User: Which surface of the target, a Clostridium helix-turn-helix domain protein, does this antibody Fv cover?

Target: MEVYERLKDLRKNVLKLNQEEFSKNIGLSRSNIANIEVGRINLTDRVISDICKEFNVNENWLRTGDGDMFNASFKSDDSFIKNVFTVLEQLSNEEWALLKKIVDKLK

Starting design: VH: EVQLVESGAEVKKPGSSVKVSCKASGYTSTSNDIHWVRQAPGQGLEWMGGIDPGLGITYYAQKFQGRVTITADESTSTAYMELSSLRSEDTAVYYCAREVDDEPYAMGVWGQGTTVTVSS VL: QSALTQPASVSGSLGQSVTISCTGTSSDVEGLYFVSWYQQHPGKAPNLMIYEDERPSGVSNRFSGSKSGNTASLTISGLQAEDEADYYCSSEEDVNILVFGGGTKLTVL

Structure prediction before any mutation:
């Protein structure tokens, strides 16, 4: 999978942004994004950096497909916290509703 | 769903200008590009230019650069095409067309066409 | 002048298939980008039939598109009388510069 194909998947299927919305967040025109996503215009180091900064995307993943798509949202080396986020991403709707009730009671 | 309604037919003299409007209706809140395509009698389709109405960015075919001005008014969901210094060879049907959501340059909705006749 | 070449006419019998070609004449290094196909009946606005290899909602699955190198193709299977129309391809010749092919008249015999 080419880098520009990963970019299209990230934008369309993960972030669920159309090209107009996406391009505005990184200061590019819609037509530039369209042509990048088909490999006609090069995805430059500057644009990769801007995407990663704006959307918290892991740069190595965008460039190579290796590793996690997103950077961890916590500033910590604690593997417990990282595992908590992994579990949260896997919760069913029923499990999520239960978690919300628990969190609300602990506040 | 989305429909494009163009302004009525125009009869113009050489050297004058024409401004065709293109109003979108049934519209949900996406800012898809609008394109202008003309067709002279018995001829094929000719792309003139387009606009990103959200950003106001315009782009024009080289043949029309300097004679065509494309604008949009987001508050009225209306795009405009103005062609100046008209000549008889500008006699044509002028279409506006709207891109399919998230499909660049795929014109999925077309206006009914505006006939512009240039004669003395 | 058009940067996209289409045959002026093609014909096919009811129930058969036809293919309409669209060939770019641009630079040596680039293929066709953002190819679309339009059908136009006399006196009517064009109608989008294919964008790249996809069909818009409501377009019959008898229509299909493909692209190889600098040539795009529209294939119409199971020809019906209403398929008789003019067909145009379009492509982005350069960034933000679109072009239409010269058009192909399809006759259903």
């Amino acid at each position: 999978m080419e880098v520009y194909e990963r970019l299209k998947d990230l934008r369309k299927n993960v972030l669920k942004l159309n090209q107009e919305e996406f391009s505005k967040n990184i200061g590019l025109s819609r037509s530039n994004i369209a042509n990048i996503e088909v490999g006609r215009i090069n995805l430059t180091d500057r644009v990769i950096s801007d995407i990663c900064k704006e959307f918290n995307v892991n740069e190595n993943w965008l460039r190579t497909g290796d590793g996690d798509m997103f950077n961890a949202s916590f500033k910590s080396d604690d593997s417990f916290i990282k595992n908590v986020f992994t579990v949260l991403e896997q919760l069913s709707n029923e499990e999520w509703a239960l978690l919300k009730k628990i969190v609300d009671k602990l506040k | 769903e989305v429909q494009l309604v163009e302004s009525g037919a125009e009869v113009k003299k050489p050297g004058s200008s024409v401004k065709v409007s293109c109003k979108a209706s049934g519209y949900t809140s996406t800012s898809n590009d609008i394109h202008w395509v003309r067709q002279a009698p018995g001829q094929g389709l000719e792309w003139m230019g387009g606009i990103d109405p959200g950003l106001g960015i315009t782009y024009y075919a080289q043949k029309f650069q300097g004679r065509v001005t494309i604008t949009a008014d987001e508050s009225t969901s209306t795009a405009y095409m103005e062609l100046s210094s008209l000549r008889s060879e500008d006699t044509a049907v002028y279409y506006c067309a709207r891109e399919v959501d998230d499909e660049p340059y795929a014109m999925g909705v077309w206006g009914q066409g505006t006939t512009v006749t240039v004669s003395s | 002048q058009s940067a996209l070449t289409q045959p002026a006419s093609v014909s096919g019998s009811l129930g058969q298939s036809v293919t309409i070609s669209c060939t770019g004449t641009s630079s040596d290094v680039e293929g066709l980008y953002f190819v679309s196909w339009y059908q136009q009946h006399p006196g009517k606005a064009p109608n989008l039939m294919i964008y790249e290899d996809e069909r818009p909602s409501g377009v019959s699955n008898r229509f299909s598109g493909s692209k190889s190198g600098n040539t795009a193709s529209l294939t119409i299977s199971g020809l019906q009388a209403e398929d008789e129309a003019d067909y145009y391809c379009s492509s982005e010749e350069d960034v933000n510069i679109l072009v239409f092919g010269g058009g192909t008249k399809l006759t259903v015999l």

Expert: It covers helices and loops between target Arg11 and Ile41. HC and LC mark the binder's heavy and light chains, numbered sequentially along each. All structures and outcomes here are computational estimates, not measurements.

User: HC Glu99 forms a salt bridge with target Arg30. Verdict on HC Glu99→Gln?

Expert: Predicted to be strongly detrimental. No reliable pose emerges. Glutamine keeps the size but drops the charge, suggesting that the charge pairing matters.

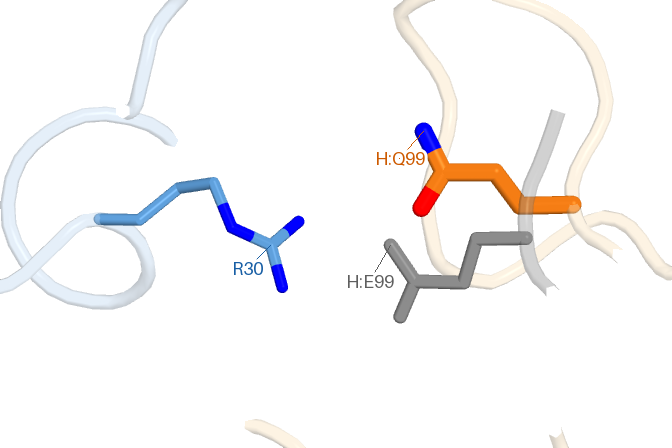
HC Glu99→Gln beside target Arg30, with the old side chain gray, the new one orange and target residues blue. The close-ups each come from a single predicted structure, whose polar contacts are dashed; some don't hold up in repeat predictions, and the text doesn't count them.

User: LC Tyr33 rests against target Val38 and Arg40, while LC Glu92 hydrogen-bonds to target Asn35 and Arg40 and pairs with that arginine's charge. Does LC Tyr33→Gln with Glu92→Asp bind more tightly than the start?

Expert: No; predicted binding is much weaker. The placement is uncertain. Losing the ring or shortening the acid could each be responsible.

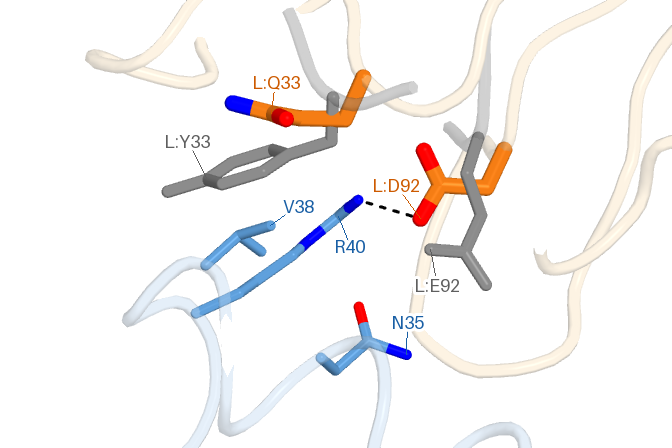
LC Tyr33→Gln and Glu92→Asp near target Asn35, Val38 and Arg40.

User: LC Val95 contacts target Ile41, and LC Asn96 hydrogen-bonds to target Ser31. Would LC Val95→Leu with Asn96→Gln strengthen, weaken or preserve binding?

Expert: Weaken it, by this estimate. Both side chains lengthen and may fit poorly, but there is no dependable pose to check.

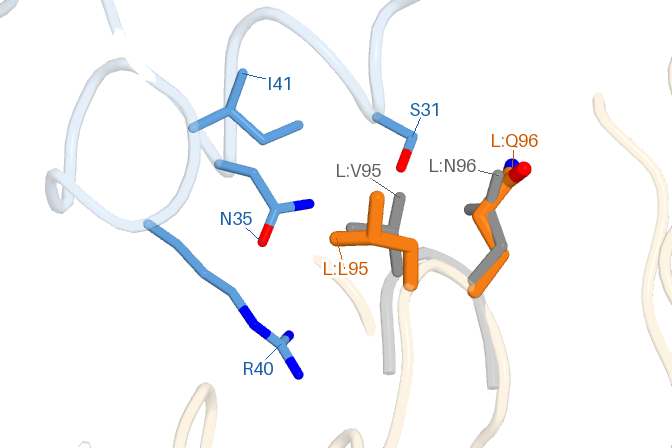
LC Val95→Leu and Asn96→Gln near target Ser31 and Ile41.

User: HC Asp102 has a salt bridge to target Arg11, touches target Asn18 and hydrogen-bonds to the target Gln19 backbone. Is HC Asp102→Trp worth synthesizing for tighter binding, together with LC Tyr33→Trp at the contact with target Val38 and Arg40?

Expert: No, it is predicted to bind worse. The candidate cannot be placed reliably; lost charge or added bulk might explain that.

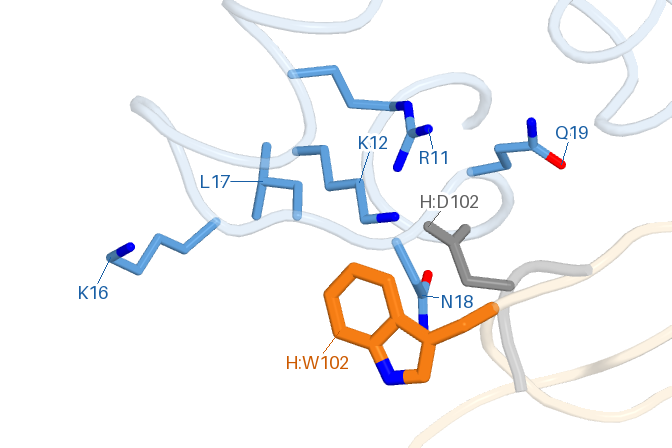
HC Asp102→Trp near target Arg11, Asn18 and Gln19.

User: Verdict on HC Asp102→Gln alone, replacing that same partner of target Arg11?

Expert: Strongly detrimental in the prediction. The geometry is unresolved, but a neutral amide probably cannot stand in for the acid facing this arginine.

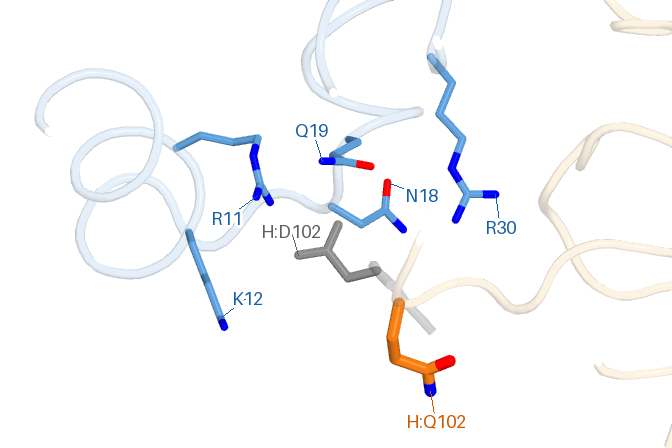
HC Asp102→Gln near target Arg11, Asn18 and Gln19.

User: Does LC Tyr33→His, changing the ring against target Val38 and Arg40, tighten binding?

Expert: No; computed binding is far weaker, with no trustworthy pose. The smaller, more polar histidine may cover those side chains less well.

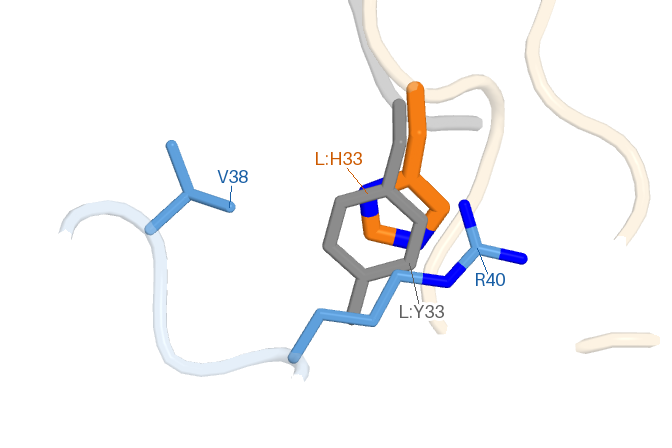
LC Tyr33→His beside target Val38 and Arg40.

User: Next to that tyrosine, LC Phe34 lies against target Ala34, Asn35 and Val38. What is your estimate for LC Tyr33→Trp with Phe34→Gln?

Expert: It greatly weakens predicted binding and leaves the pose in doubt. Glutamine may suit this largely nonpolar patch poorly, though the tryptophan could also contribute.

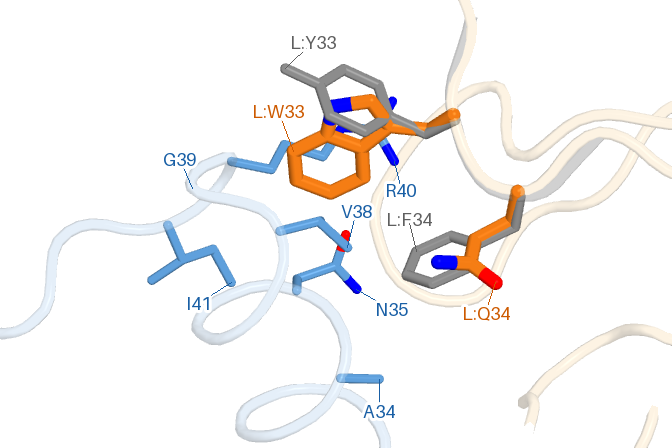
LC Tyr33→Trp and Phe34→Gln, overlaid on the earlier pose, near target Ala34, Val38 and Arg40.

User: HC Gly54 only grazes target Glu20 and Lys24. Is HC Gly54→Asp worth making?

Expert: No, it is expected to bind worse. The aspartate forms a salt bridge with target Lys24 but also approaches target Glu20. Repulsion, or losing glycine's flexibility, may outweigh the gain.

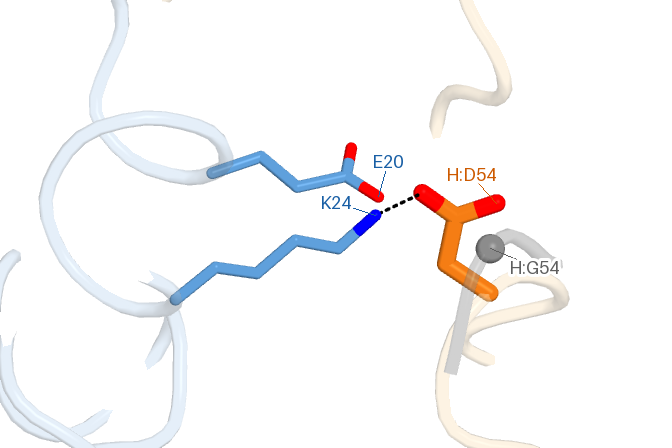
HC Gly54→Asp near target Glu20 and Lys24.

User: HC Ile57 brushes target Ser29. Verdict on HC Ile57→Glu?

Expert: Predicted to be beneficial, so it replaces the start as the best design so far. The glutamate still only brushes that serine, and HC Asp33 now sits near the like-charged target Glu20. These contacts do not explain the gain.

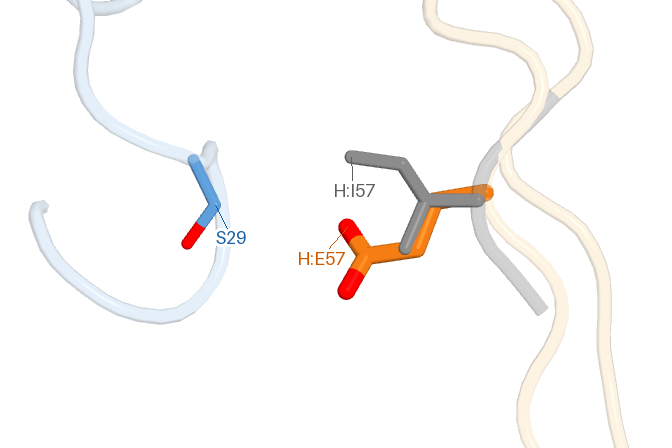
HC Ile57→Glu beside target Ser29.

User: HC Asn32 has no consistent target contact, and HC Asp52 sits close to target Glu20. Does adding HC Asn32→Gly and Asp52→Asn tighten binding?

Expert: Yes, predicted binding is tighter, and both carry forward. HC Asn52 settles against target Glu20, HC Gly32 grazes it, and HC Asp33 no longer crowds it. Reduced repulsion is plausible, though neither substitution is isolated.

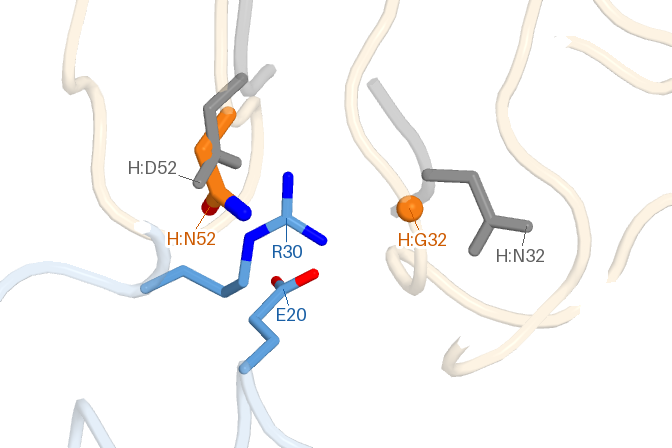
HC Asn32→Gly and Asp52→Asn near target Glu20 and Arg30.

User: HC Pro104 nestles against target Gln19 and Ala34. Would HC Pro104→His strengthen, weaken or preserve binding?

Expert: Weaken it, by this estimate. Histidine only skims target Arg30. HC Asp102 gains contacts with target Gln19, Glu20 and Arg30 but loses its salt bridge to target Arg11, so proline may both pack and hold the loop in position.

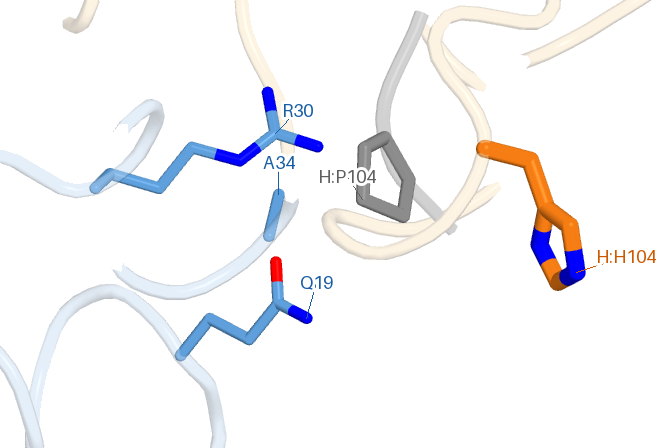
HC Pro104→His near target Gln19, Arg30 and Ala34.

User: HC Ser31 lightly touches target Asn18 and Glu20. Is HC Ser31→Tyr worth synthesizing alongside that same HC Pro104→His?

Expert: No, modelled binding is worse than for the best design so far. Tyrosine merely grazes target Asn18, and HC Asp102 again loses target Arg11, pointing to the proline substitution.

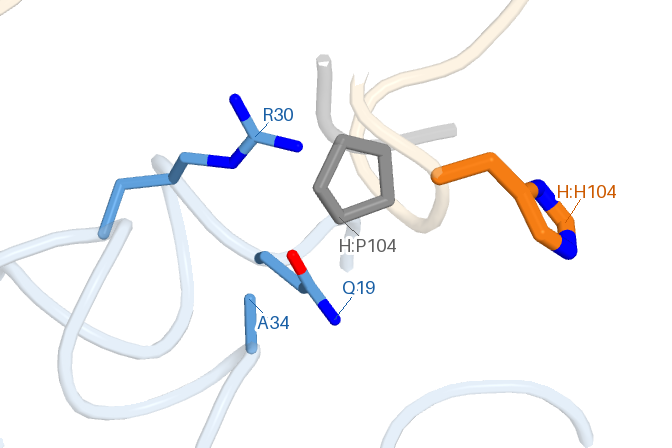
HC Pro104→His in this paired candidate, near target Gln19, Arg30 and Ala34.

User: HC Asp101 skims target Asn18, while LC Phe34 covers target Ala34, Asn35 and Val38. Verdict on HC Asp101→Asn with LC Phe34→Arg?

Expert: Computed to be strongly detrimental, with no convincing pose. Burying a charge against alanine and valine is a likely cost, but the two effects cannot be separated.

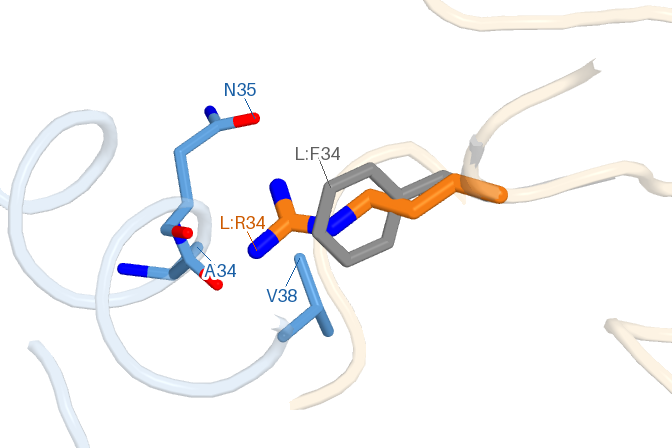
LC Phe34→Arg, overlaid on the earlier pose, near target Ala34, Asn35 and Val38.

User: HC Asn52 leans on target Glu20. Does HC Asn52→Asp, with LC Phe34→Val at that same nonpolar patch, tighten binding?

Expert: No; predicted binding is far weaker and the placement uncertain. The restored acid may repel target Glu20, and valine may be too small to replace the ring.

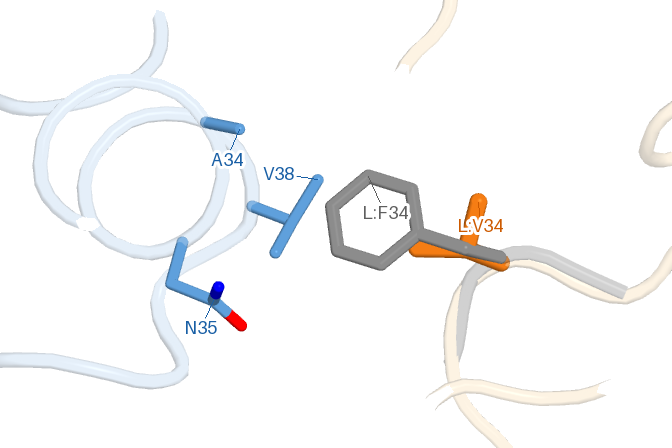
LC Phe34→Val, overlaid on the earlier pose, near target Ala34, Asn35 and Val38.

User: LC Val95 now contacts target Asn35 and Ile41. Your best estimate for LC Val95→Gln?

Expert: It preserves predicted binding and is not kept. Glutamine retains target Ile41 and hydrogen-bonds to target Ser31 and Asn32, perhaps just repaying the cost of shedding water.

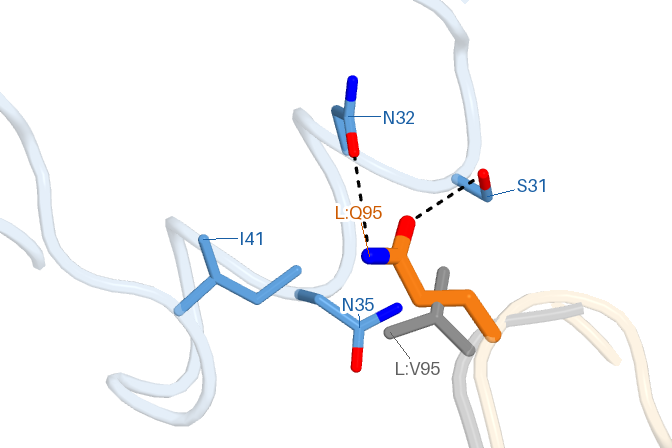
LC Val95→Gln near target Ser31, Asn32, Asn35 and Ile41.

User: HC Glu103 hardly reaches target Lys12. Is HC Glu103→Gln worth making?

Expert: Probably not; computed binding looks unchanged, so glutamate stays. Glutamine has no lasting target contact, although HC Asp101 gains a hydrogen bond to target Asn18. This peripheral charge seems dispensable.

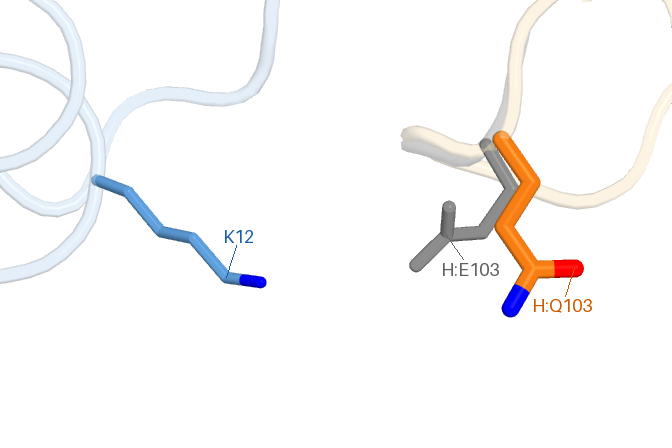
HC Glu103→Gln near target Lys12.

User: HC Tyr59 grazes target Arg30, and LC Val95 still meets target Asn35 and Ile41. Verdict on HC Tyr59→Ser with LC Val95→Ile?

Expert: Predicted to be beneficial, and both are kept. Serine makes no steady contact, while isoleucine extends the packing to target Arg40. HC Asn52 now hydrogen-bonds to target Glu20, though HC Asp33 is near that acid again, and HC Glu57 replaces LC Asn96 in hydrogen-bonding to target Ser31. Fuller packing or a resettled HC loop could account for the gain.

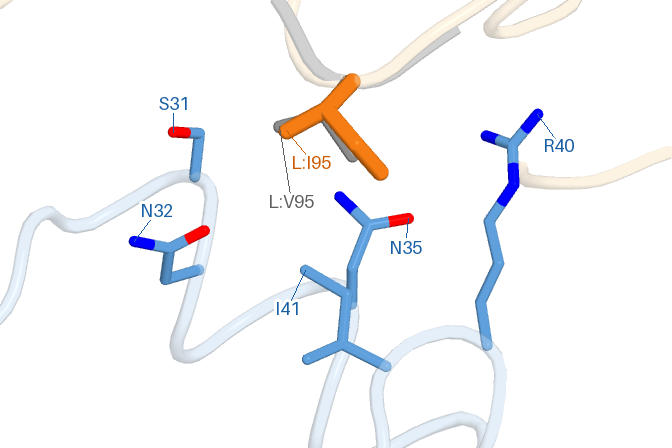
LC Val95→Ile near target Asn35, Arg40 and Ile41.

User: HC Asp102 still engages target Arg11, Asn18 and Gln19. Does HC Asp102→His bind more tightly than the best design so far?

Expert: No; predicted binding is weaker. Histidine only brushes target Asn18. LC Ile95 gains contact with target Ser31, but HC Leu55 loses target Arg30. As with tryptophan and glutamine here, the missing acid is the likely problem.

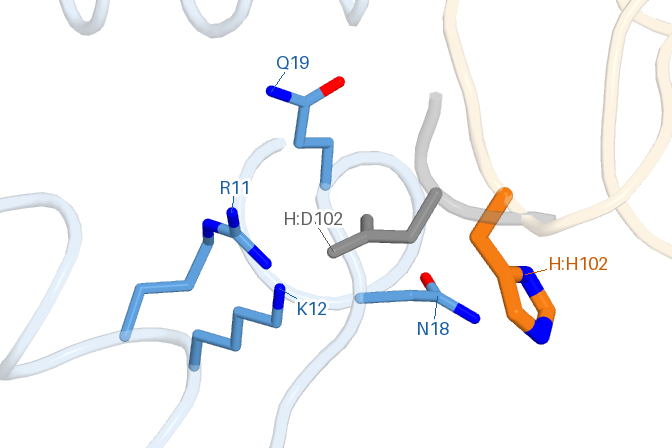
HC Asp102→His near target Arg11, Asn18 and Gln19.

User: Which design comes out best overall?

Expert: The one carrying HC Asn32→Gly, Asp52→Asn, Ile57→Glu and Tyr59→Ser, plus LC Val95→Ile. It is predicted to bind far better than the start, with a confidently modelled interface.

Its sequence: VH: EVQLVESGAEVKKPGSSVKVSCKASGYTSTSGDIHWVRQAPGQGLEWMGGINPGLGETSYAQKFQGRVTITADESTSTAYMELSSLRSEDTAVYYCAREVDDEPYAMGVWGQGTTVTVSS VL: QSALTQPASVSGSLGQSVTISCTGTSSDVEGLYFVSWYQQHPGKAPNLMIYEDERPSGVSNRFSGSKSGNTASLTISGLQAEDEADYYCSSEEDINILVFGGGTKLTVL

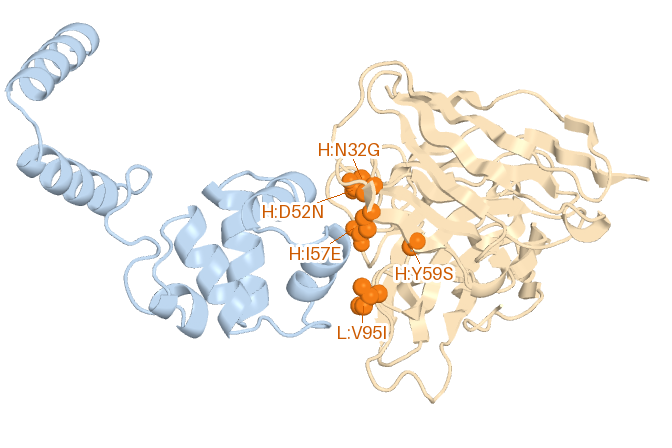
The whole final complex, with the target pale blue, the binder pale orange and side chains that differ from the start as orange spheres.

User: What does this target want from a binder?

Expert: The predictions favor acids facing its arginines: HC Asp102 at target Arg11 and HC Glu99 at target Arg30, both supported by single substitutions. LC Glu30 and Glu92 pair with target Arg40, although neither is tested alone.

They also favor aromatic LC Tyr33 and Phe34 around target Val38, and HC Pro104 against target Ala34. With less certainty, because each arrives with another substitution, they favor neutral HC Asn52 beside target Glu20 and branched, nonpolar LC Ile95 against target Ile41.

They argue against neutralizing the acids at target Arg11 and Arg30, adding acids near target Glu20, or replacing those aromatic rings and the proline. An extra hydrogen bond or salt bridge does not by itself ensure tighter predicted binding.